A nanobody against glycine cleavage system H protein 1

The surface covered by this nanobody, on glycine cleavage system H protein 1 of Pseudomonas aeruginosa, combined strands bearing valines and a phenylalanine with a neighbouring stretch rich in acidic residues. Every structure and binding effect described here, however plausible, was computed rather than measured.

Target: MSKLRFTTDHEWLRQDDDGLLTVGITAYAQDALGDVVFVQLPELGEHAAGSEVAVLESVKAASNILMPLDGEVVAINDALPDAPELVNQDPLGEAWFFRFRPADAGAWEKLLDQAAYDRLLNANADA

Starting binder: QVQLVESGGGLVQAGGSLRLSCAASGSVFSIAAVGWYRQAPGKQRELVAAIRRNGIALYADSVKGRFTISRDNAKNTVYLQMNSLKPGDTAVYYCNLRLYESGRSYSYWGQGTQVTVSS

In silico complex, binder last:
């Protein structure tokens, strides 16, 4: 178990004990999106970084989750399509979207740490 | 597979009402969400109303208080009651059925029904 890292697309990643990475969206992202109605999870298997692997829809907007790094999706959170409100209620916990094995373990080091993500959020707003 | 057929559209004067229906047939299972979308010419399709699996209805701000989504599970039919219609509600209305089971998502769309609101 280790610290969270982030993308500029408001995804969080958590490094698990077995070398897998768990992915979800940040509290900022779920607040901007509003009440989630629909979640589509990724197909299992290989995905290239930057590909659209999941879909979120609210009555306000649709958004995609992009694959953060090259890798293989090995698990998805089956609870989310049945209870999309979890994305709003517990975005950093119960509302994880998928787990994947990165093709390059060193790519983790290139992701934003918490301080860098906070600076990204502050640069976009005075809050 | 699932087939969706929308009905109930038409021409109506501003202030009027319409009720759209969406009948689902085929292998309907494990419904995760149902929704009504609309698309005006030259605009992107937008979600206007949805029901989550837990039965909670959600509405776009532009239709709150005027539109009501409901469903009749015995008939596999989804309804959109549209009251106090405005010219800006003119669009093709599509129903959408989202299914989820065993790690797979399925999305089905009807062909759409035209709603035209004259001033």
């Amino acid at each position: 178990m280790s610290k969270l890292r982030f993308t500029t697309d408001h995804e969080w990643l958590r490094q698990d004990d077995d070398g897998l990475l768990t992915v979800g969206i940040t509290a900022y992202a779920q607040d901007a999106l509003g009440d989630v109605v629909f979640v589509q999870l990724p197909e299992l298997g290989e995905h290239a970084a930057g590909s659209e692997v999941a879909v979120l829809e609210s009555v306000k907007a649709a958004s995609n989750i992009l694959m953060p790094l090259d890798g293989e999706v090995v698990a998805i959170n089956d609870a989310l399509p049945d209870a999309p409100e979890l994305v709003n209620q517990d975005p950093l916990g119960e509302a994880w979207f998928f787990r994947f094995r990165p093709a390059d373990a060193g790519a983790w080091e290139k992701l934003l740490d918490q301080a860098a993500y906070d600076r990204l959020l502050n640069a976009n707003a005075d809050a | 597979q699932v087939q969706l057929v929308e009905s109930g559209g038409g021409l109506v004067q501003a202030g009027g009402s319409l009720r759209l229906s969406c009948a689902a047939s085929g292998s309907v299972f494990s419904i995760a969400a149902v929704g009504w979308y609309r698309q005006a010419p030259g605009k992107q399709r937008e979600l206007v109303a949805a029901i989550r699996r837990n039965g909670i209805a959600l509405y776009a701000d532009s239709v709150k208080g005027r539109f009501t989504i409901s469903r009749d599970n015995a008939k596999n039919t989804v309804y959109l009651q549209m009251n106090s219609l405005k010219p800006g509600d003119t669009a093709v209305y599509y129903c959408n059925l989202r299914l989820y089971e065993s790690g797979r998502s399925y999305s089905y769309w009807g062909q759409g029904t035209q709603v035209t609101v004259s001033s």

Numbering runs sequentially along each chain, without an antibody scheme. Initially, the binder's Leu47, Ala50 and Leu58 rested against target Val37, while its Tyr37 and Arg98 engaged target Glu57. Each round was compared with the baseline, the best design so far. All mutations were in the binder.

Round 1. With arginine in place of Tyr100, the variant bound far worse than the baseline, according to the prediction. This CDR3 tyrosine had hydrogen-bonded to target Asp78 and lain against Pro81. Arginine might seem a natural partner for aspartate, but no reliable pose emerged to explain the loss.

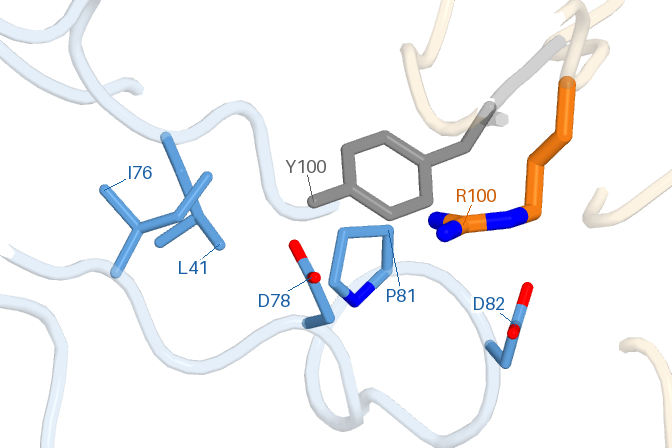
Arginine (orange) in place of Tyr100 (gray), with target residues including Asp78 and Pro81 in blue. Here and below, any dashes link polar atoms that lie close in one sampled model; the text follows the consensus of the predictions, so the two can differ.

Round 2. The binder bearing valine in place of Phe29, serine in place of Arg53 and arginine in place of Tyr100 was predicted to engage far less tightly. Phe29 had lacked a steady contact, while Arg53 had leaned on target Asp82. The new pose was uncertain, and the position 100 mutation alone could have accounted for the decline.

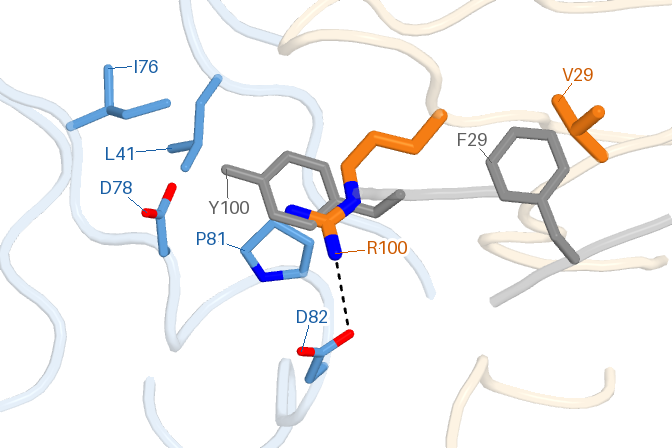
Arginine in place of Tyr100 and valine in place of Phe29, with target Asp78, Pro81 and Asp82.

Round 3. Asparagine in place of Arg53, leucine in place of Tyr59 and lysine in place of Gly103 together appeared highly detrimental to predicted binding. Tyr59 had only grazed target Val59, and Gly103 target Ile76 and Asp78. Losing a positive charge beside target Asp82 may have mattered, but the variant could not be placed confidently.

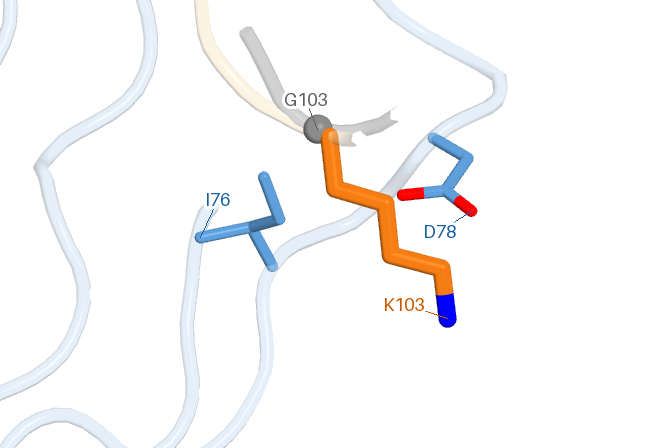
Lysine in place of Gly103, with target Ile76 and Asp78.

Round 4. With arginine in place of Ala50 and serine in place of Asn54, the modelled interaction lost much of its strength. In CDR2, Ala50 had sat against target Val37 and Asn54 had hydrogen-bonded to target Glu85. A long, charged side chain plausibly fitted that nonpolar spot poorly, although no dependable pose was available to show it.

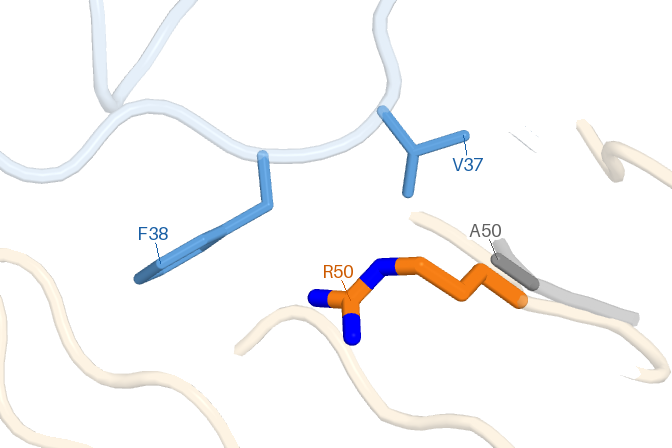
Arginine in place of Ala50, overlaid on the earlier pose, with target Val37 and Phe38.

Round 5. Carrying leucine in place of Ala33, valine in place of Ala50 and valine in place of Leu58, the binder formed a much weaker predicted interaction. All three original residues had touched target Val37, Ala33 only faintly. The replacements were nonpolar too, so shape may have been the problem, but their arrangement was unresolved.

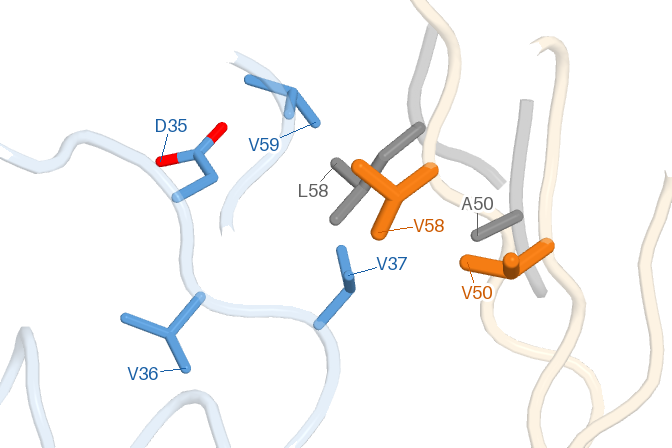
Valines in place of Leu58 and Ala50, with target Asp35, Val37 and Val59.

Round 6. With tyrosines in place of Ala32 and Arg53 and alanine in place of Ser105, the prediction was for far worse binding. Ala32 had brushed target Pro81, and Ser105 target Val39 and Gln40. Two new rings could have crowded the target's Pro81 and Asp82, though no trustworthy pose supported this.

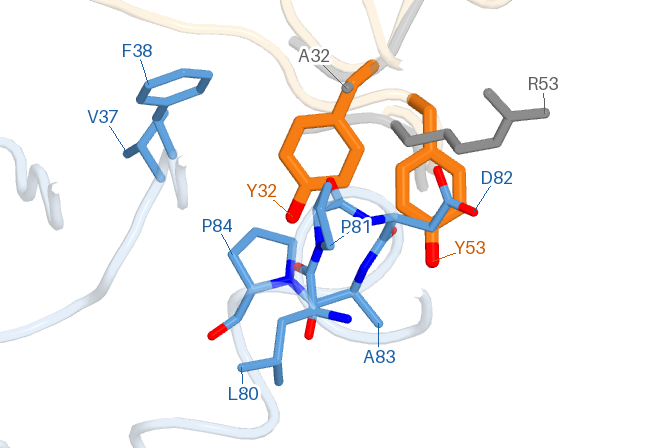
Tyrosines in place of Ala32 and Arg53, overlaid on the earlier pose, with target Pro81 and Asp82.

Round 7. The binder bearing glycine in place of Ser105 was expected to engage much less tightly. Serine had lightly touched target Val39 and Gln40; glycine grazed only Gln40. So small a contact change hardly explained the drop, although glycine may have loosened CDR3.

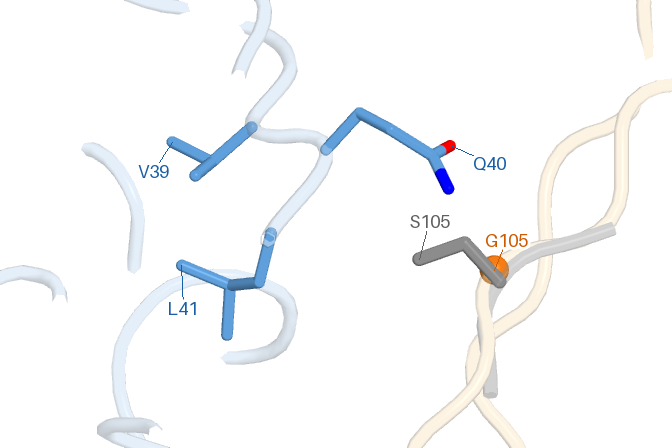
Glycine in place of Ser105, with target Val39, Gln40 and Leu41.

Round 8. Alanine in place of Arg52, serine in place of Ile56 and glutamine in place of Tyr100 appeared, in the model, severely detrimental. Ile56 had made no lasting contact, but Arg52 had formed a salt bridge with target Glu85 and a hydrogen bond to the Val36 backbone. Alanine could supply neither. With no credible pose, blame could not be divided, and the starting design remained the baseline.

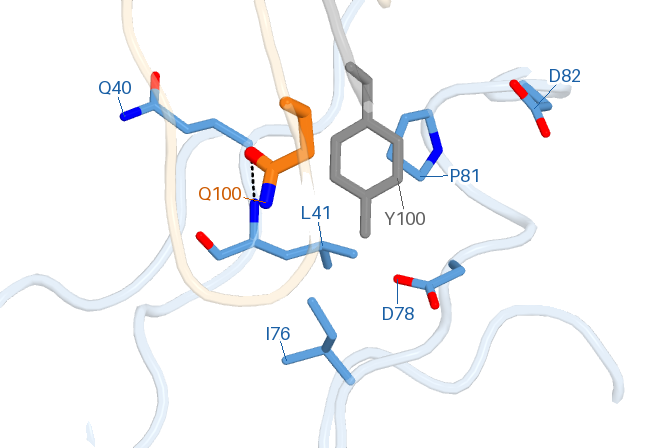
Glutamine in place of Tyr100, with target Asp78 and Pro81.

Round 9. With valine in place of Ala32, the predicted interaction gained strength, and this variant became the baseline. Alanine in CDR1 had scarcely reached target Pro81, whereas valine packed against it. Two extra methyl groups probably filled a small gap beside the nonpolar proline ring.

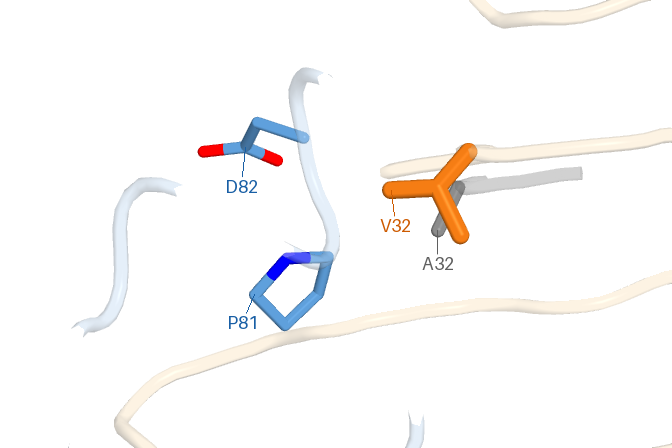
Valine in place of Ala32, with target Pro81 and Asp82.

Round 10. Carrying asparagine in place of Arg52 and lysine in place of Asn54, the binder formed a far weaker computed interaction. Target Glu85 still received a hydrogen bond and a salt bridge, now from Asn52 and Lys54 respectively. However, arginine's contacts with target Pro84 and the Val36 backbone vanished, suggesting that its reach mattered as well as its charge.

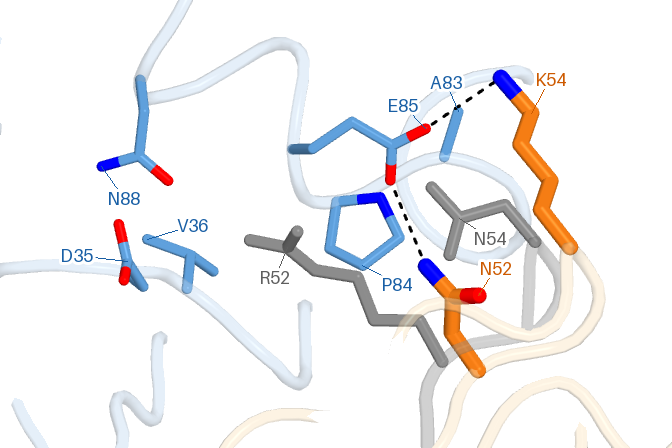
Asparagine in place of Arg52 and lysine in place of Asn54, with target Val36, Pro84 and Glu85.

Round 11. With phenylalanine in place of Ala33, lysine in place of Arg53 and tyrosine in place of Ser105, the variant bound better, according to the prediction, and became the baseline. Phe33 covered target Val37 and Phe38, where alanine had merely skimmed Val37. Lys53 preserved the salt bridge that Arg53 had by then formed with target Asp82. Ser105 had rested only on target Gln40; tyrosine also met Phe38 and Val39 and hydrogen-bonded to the Val39 and Leu41 backbones. Burying more nonpolar surface may have outweighed some packing lost by the binder's Tyr37, Leu47 and Tyr100, but no mutation could be credited alone.

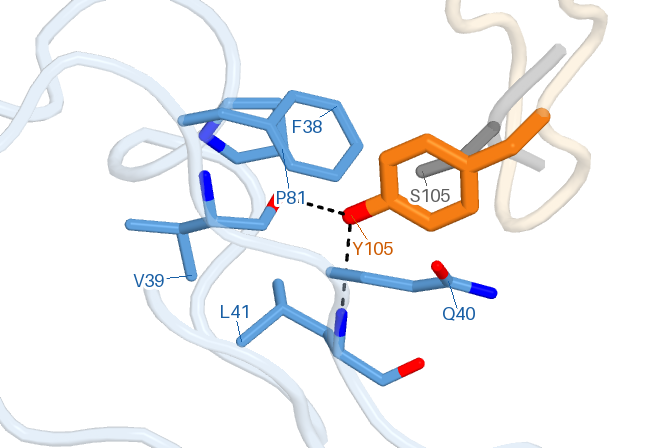
Tyrosine in place of Ser105, with target Phe38, Val39, Gln40 and Leu41.

Round 12. The binder bearing arginine in place of Tyr100 and lysine in place of Arg104 was predicted to engage more tightly, and both mutations joined the baseline. Arg100 turned the hydrogen bond with target Asp78 into a salt bridge and retained contact with Pro81. Lys104 just reached target Glu43, where arginine had held nothing steadily, and binder Val32 gained contact with target Phe38. The contrast with round 1 suggested that Arg100 depended on its surroundings, whether the earlier mutations or Lys104.

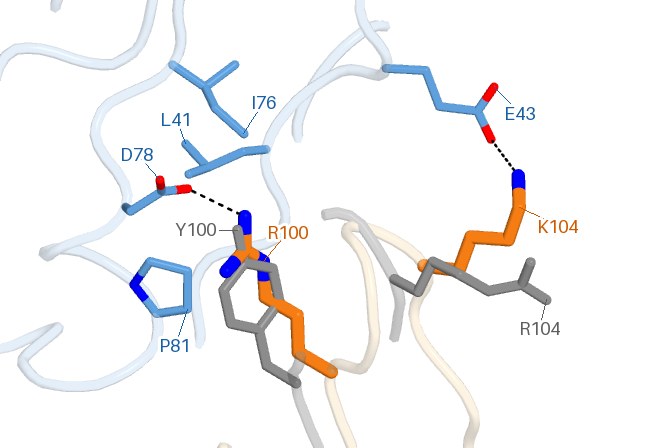
Arginine in place of Tyr100 and lysine in place of Arg104, with target Glu43, Asp78 and Pro81.

Round 13. Phenylalanine in place of Leu58 appeared essentially inconsequential for predicted binding, and leucine was kept. Both side chains lay against target Asp35 and Val37, so the ring apparently found room without finding new partners.

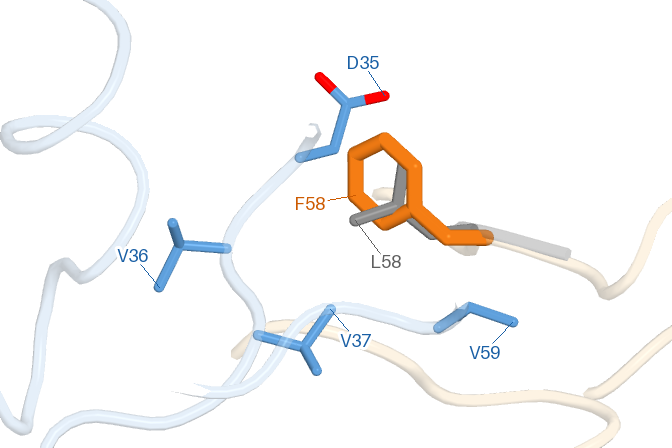
Phenylalanine in place of Leu58, with target Asp35 and Val37.

Round 14. With isoleucine in place of Phe33, tyrosine in place of Arg100 and phenylalanine in place of Tyr105, the modelled interaction weakened sharply. Ile33 still met target Val37 and Phe38, but Tyr100 exchanged the salt bridge with target Asp78 for a hydrogen bond. Phe105 touched more residues than tyrosine had, yet lost the hydrogen bond to the target's Leu41 backbone. Broader packing seemingly could not replace these polar links, though the mutations were not separated.

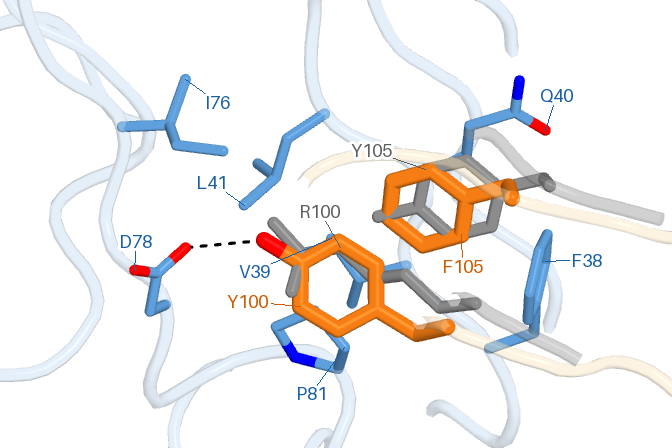
Phenylalanine in place of Tyr105 and tyrosine in place of Arg100, with target Phe38, Leu41 and Asp78.

Round 15. Carrying tryptophan in place of Phe33, the binder formed a much weaker predicted interaction. Either ring contacted target Val37 and Phe38, but the neighbours changed: binder Val32 left target Pro81, Ala50 left Val37, and Arg52 lost its hydrogen bond to the Val36 backbone. Despite some new packing elsewhere, the larger ring probably displaced the binder from a snug fit.

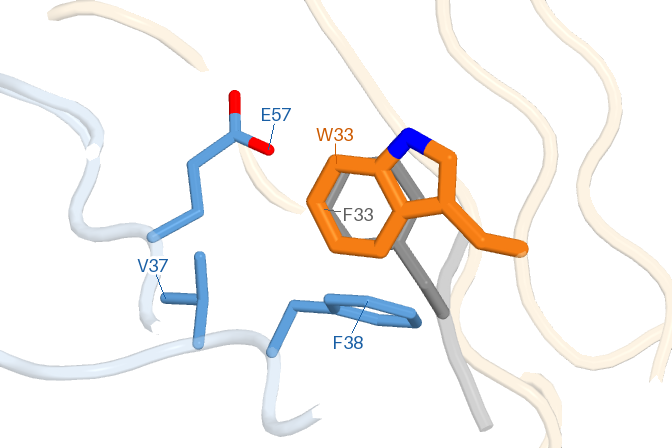
Tryptophan in place of Phe33, with target Val37, Phe38 and Glu57.

Round 16. With methionine in place of Arg52, phenylalanine in place of Arg98 and isoleucine in place of Arg100, predicted binding was far worse. Arg52 had hydrogen-bonded to target Val36 and Asn88, while Arg98 and Arg100 had formed salt bridges with target Glu57 and Asp78. No convincing pose remained, but nonpolar replacements presumably left those groups without partners.

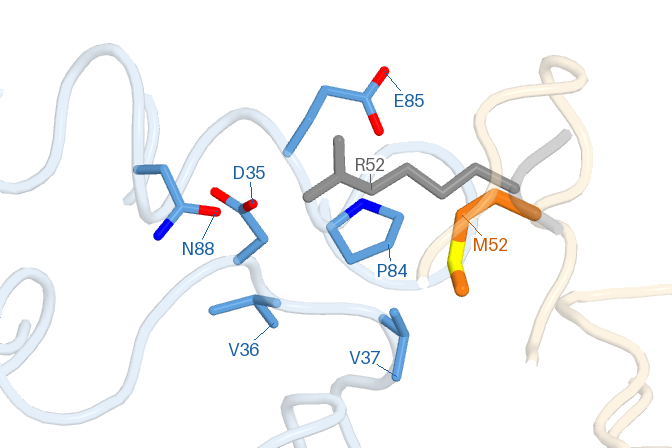
Methionine in place of Arg52, overlaid on the earlier pose, with target Val36, Glu85 and Asn88.

Round 17. The binder bearing histidine in place of Arg52, tyrosine in place of Lys53 and arginine in place of Asn54 was expected to engage far less tightly. His52 hydrogen-bonded to target Glu85 but missed Val36 and Asn88. Tyr53 touched target Asp82 without a salt bridge, and binder Val32 lost target Pro81. Arg54 did pair with Glu85, but as in round 10, a charge there apparently failed to compensate.

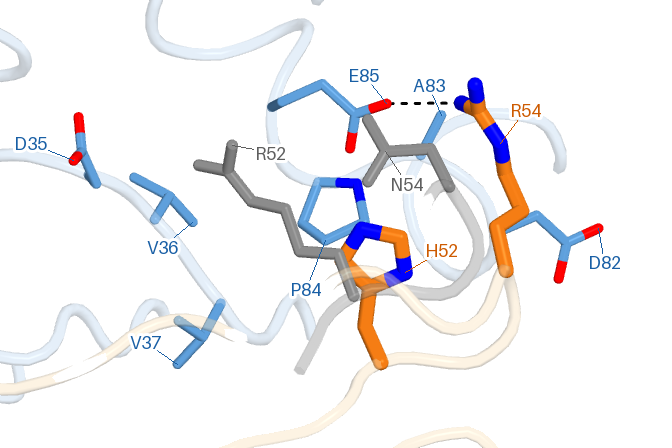
Histidine in place of Arg52 and arginine in place of Asn54, with target Val36, Asp82 and Glu85.

The best design came from round 12 and carried Val32, Phe33, Lys53, Arg100, Lys104 and Tyr105. It had a confidently modelled interface and was predicted to bind far better than the starting binder.

Final binder: QVQLVESGGGLVQAGGSLRLSCAASGSVFSIVFVGWYRQAPGKQRELVAAIRKNGIALYADSVKGRFTISRDNAKNTVYLQMNSLKPGDTAVYYCNLRLRESGKYYSYWGQGTQVTVSS

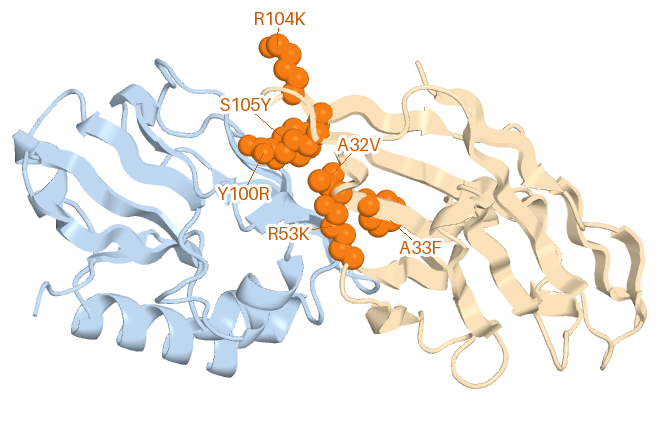
The final complex, with the target pale blue, the binder pale orange and the side chains that differ from the start as orange spheres.

The predictions favored closely fitted nonpolar side chains over the target's Val37, Phe38 and Pro81: on the binder, valine at 32, phenylalanine at 33, alanine at 50, and leucine or phenylalanine at 58. Tyrosine at 105 combined packing with a hydrogen bond to the target backbone.

Around these, they favored binder Arg98 and Tyr37 facing target Glu57, Lys53 facing Asp82, and Arg52 with Asn54 near Glu85, the arginine also reaching the Val36 backbone. Arg100 suited target Asp78 only in the later design. Many of these preferences rested on grouped mutations or on contacts alone. The clearest things to avoid were tryptophan at 33, glycine at 105 and arginine at 100 in the otherwise unchanged starting binder. Every combination that removed Arg52 or enlarged Ala50 was also predicted to bind far worse.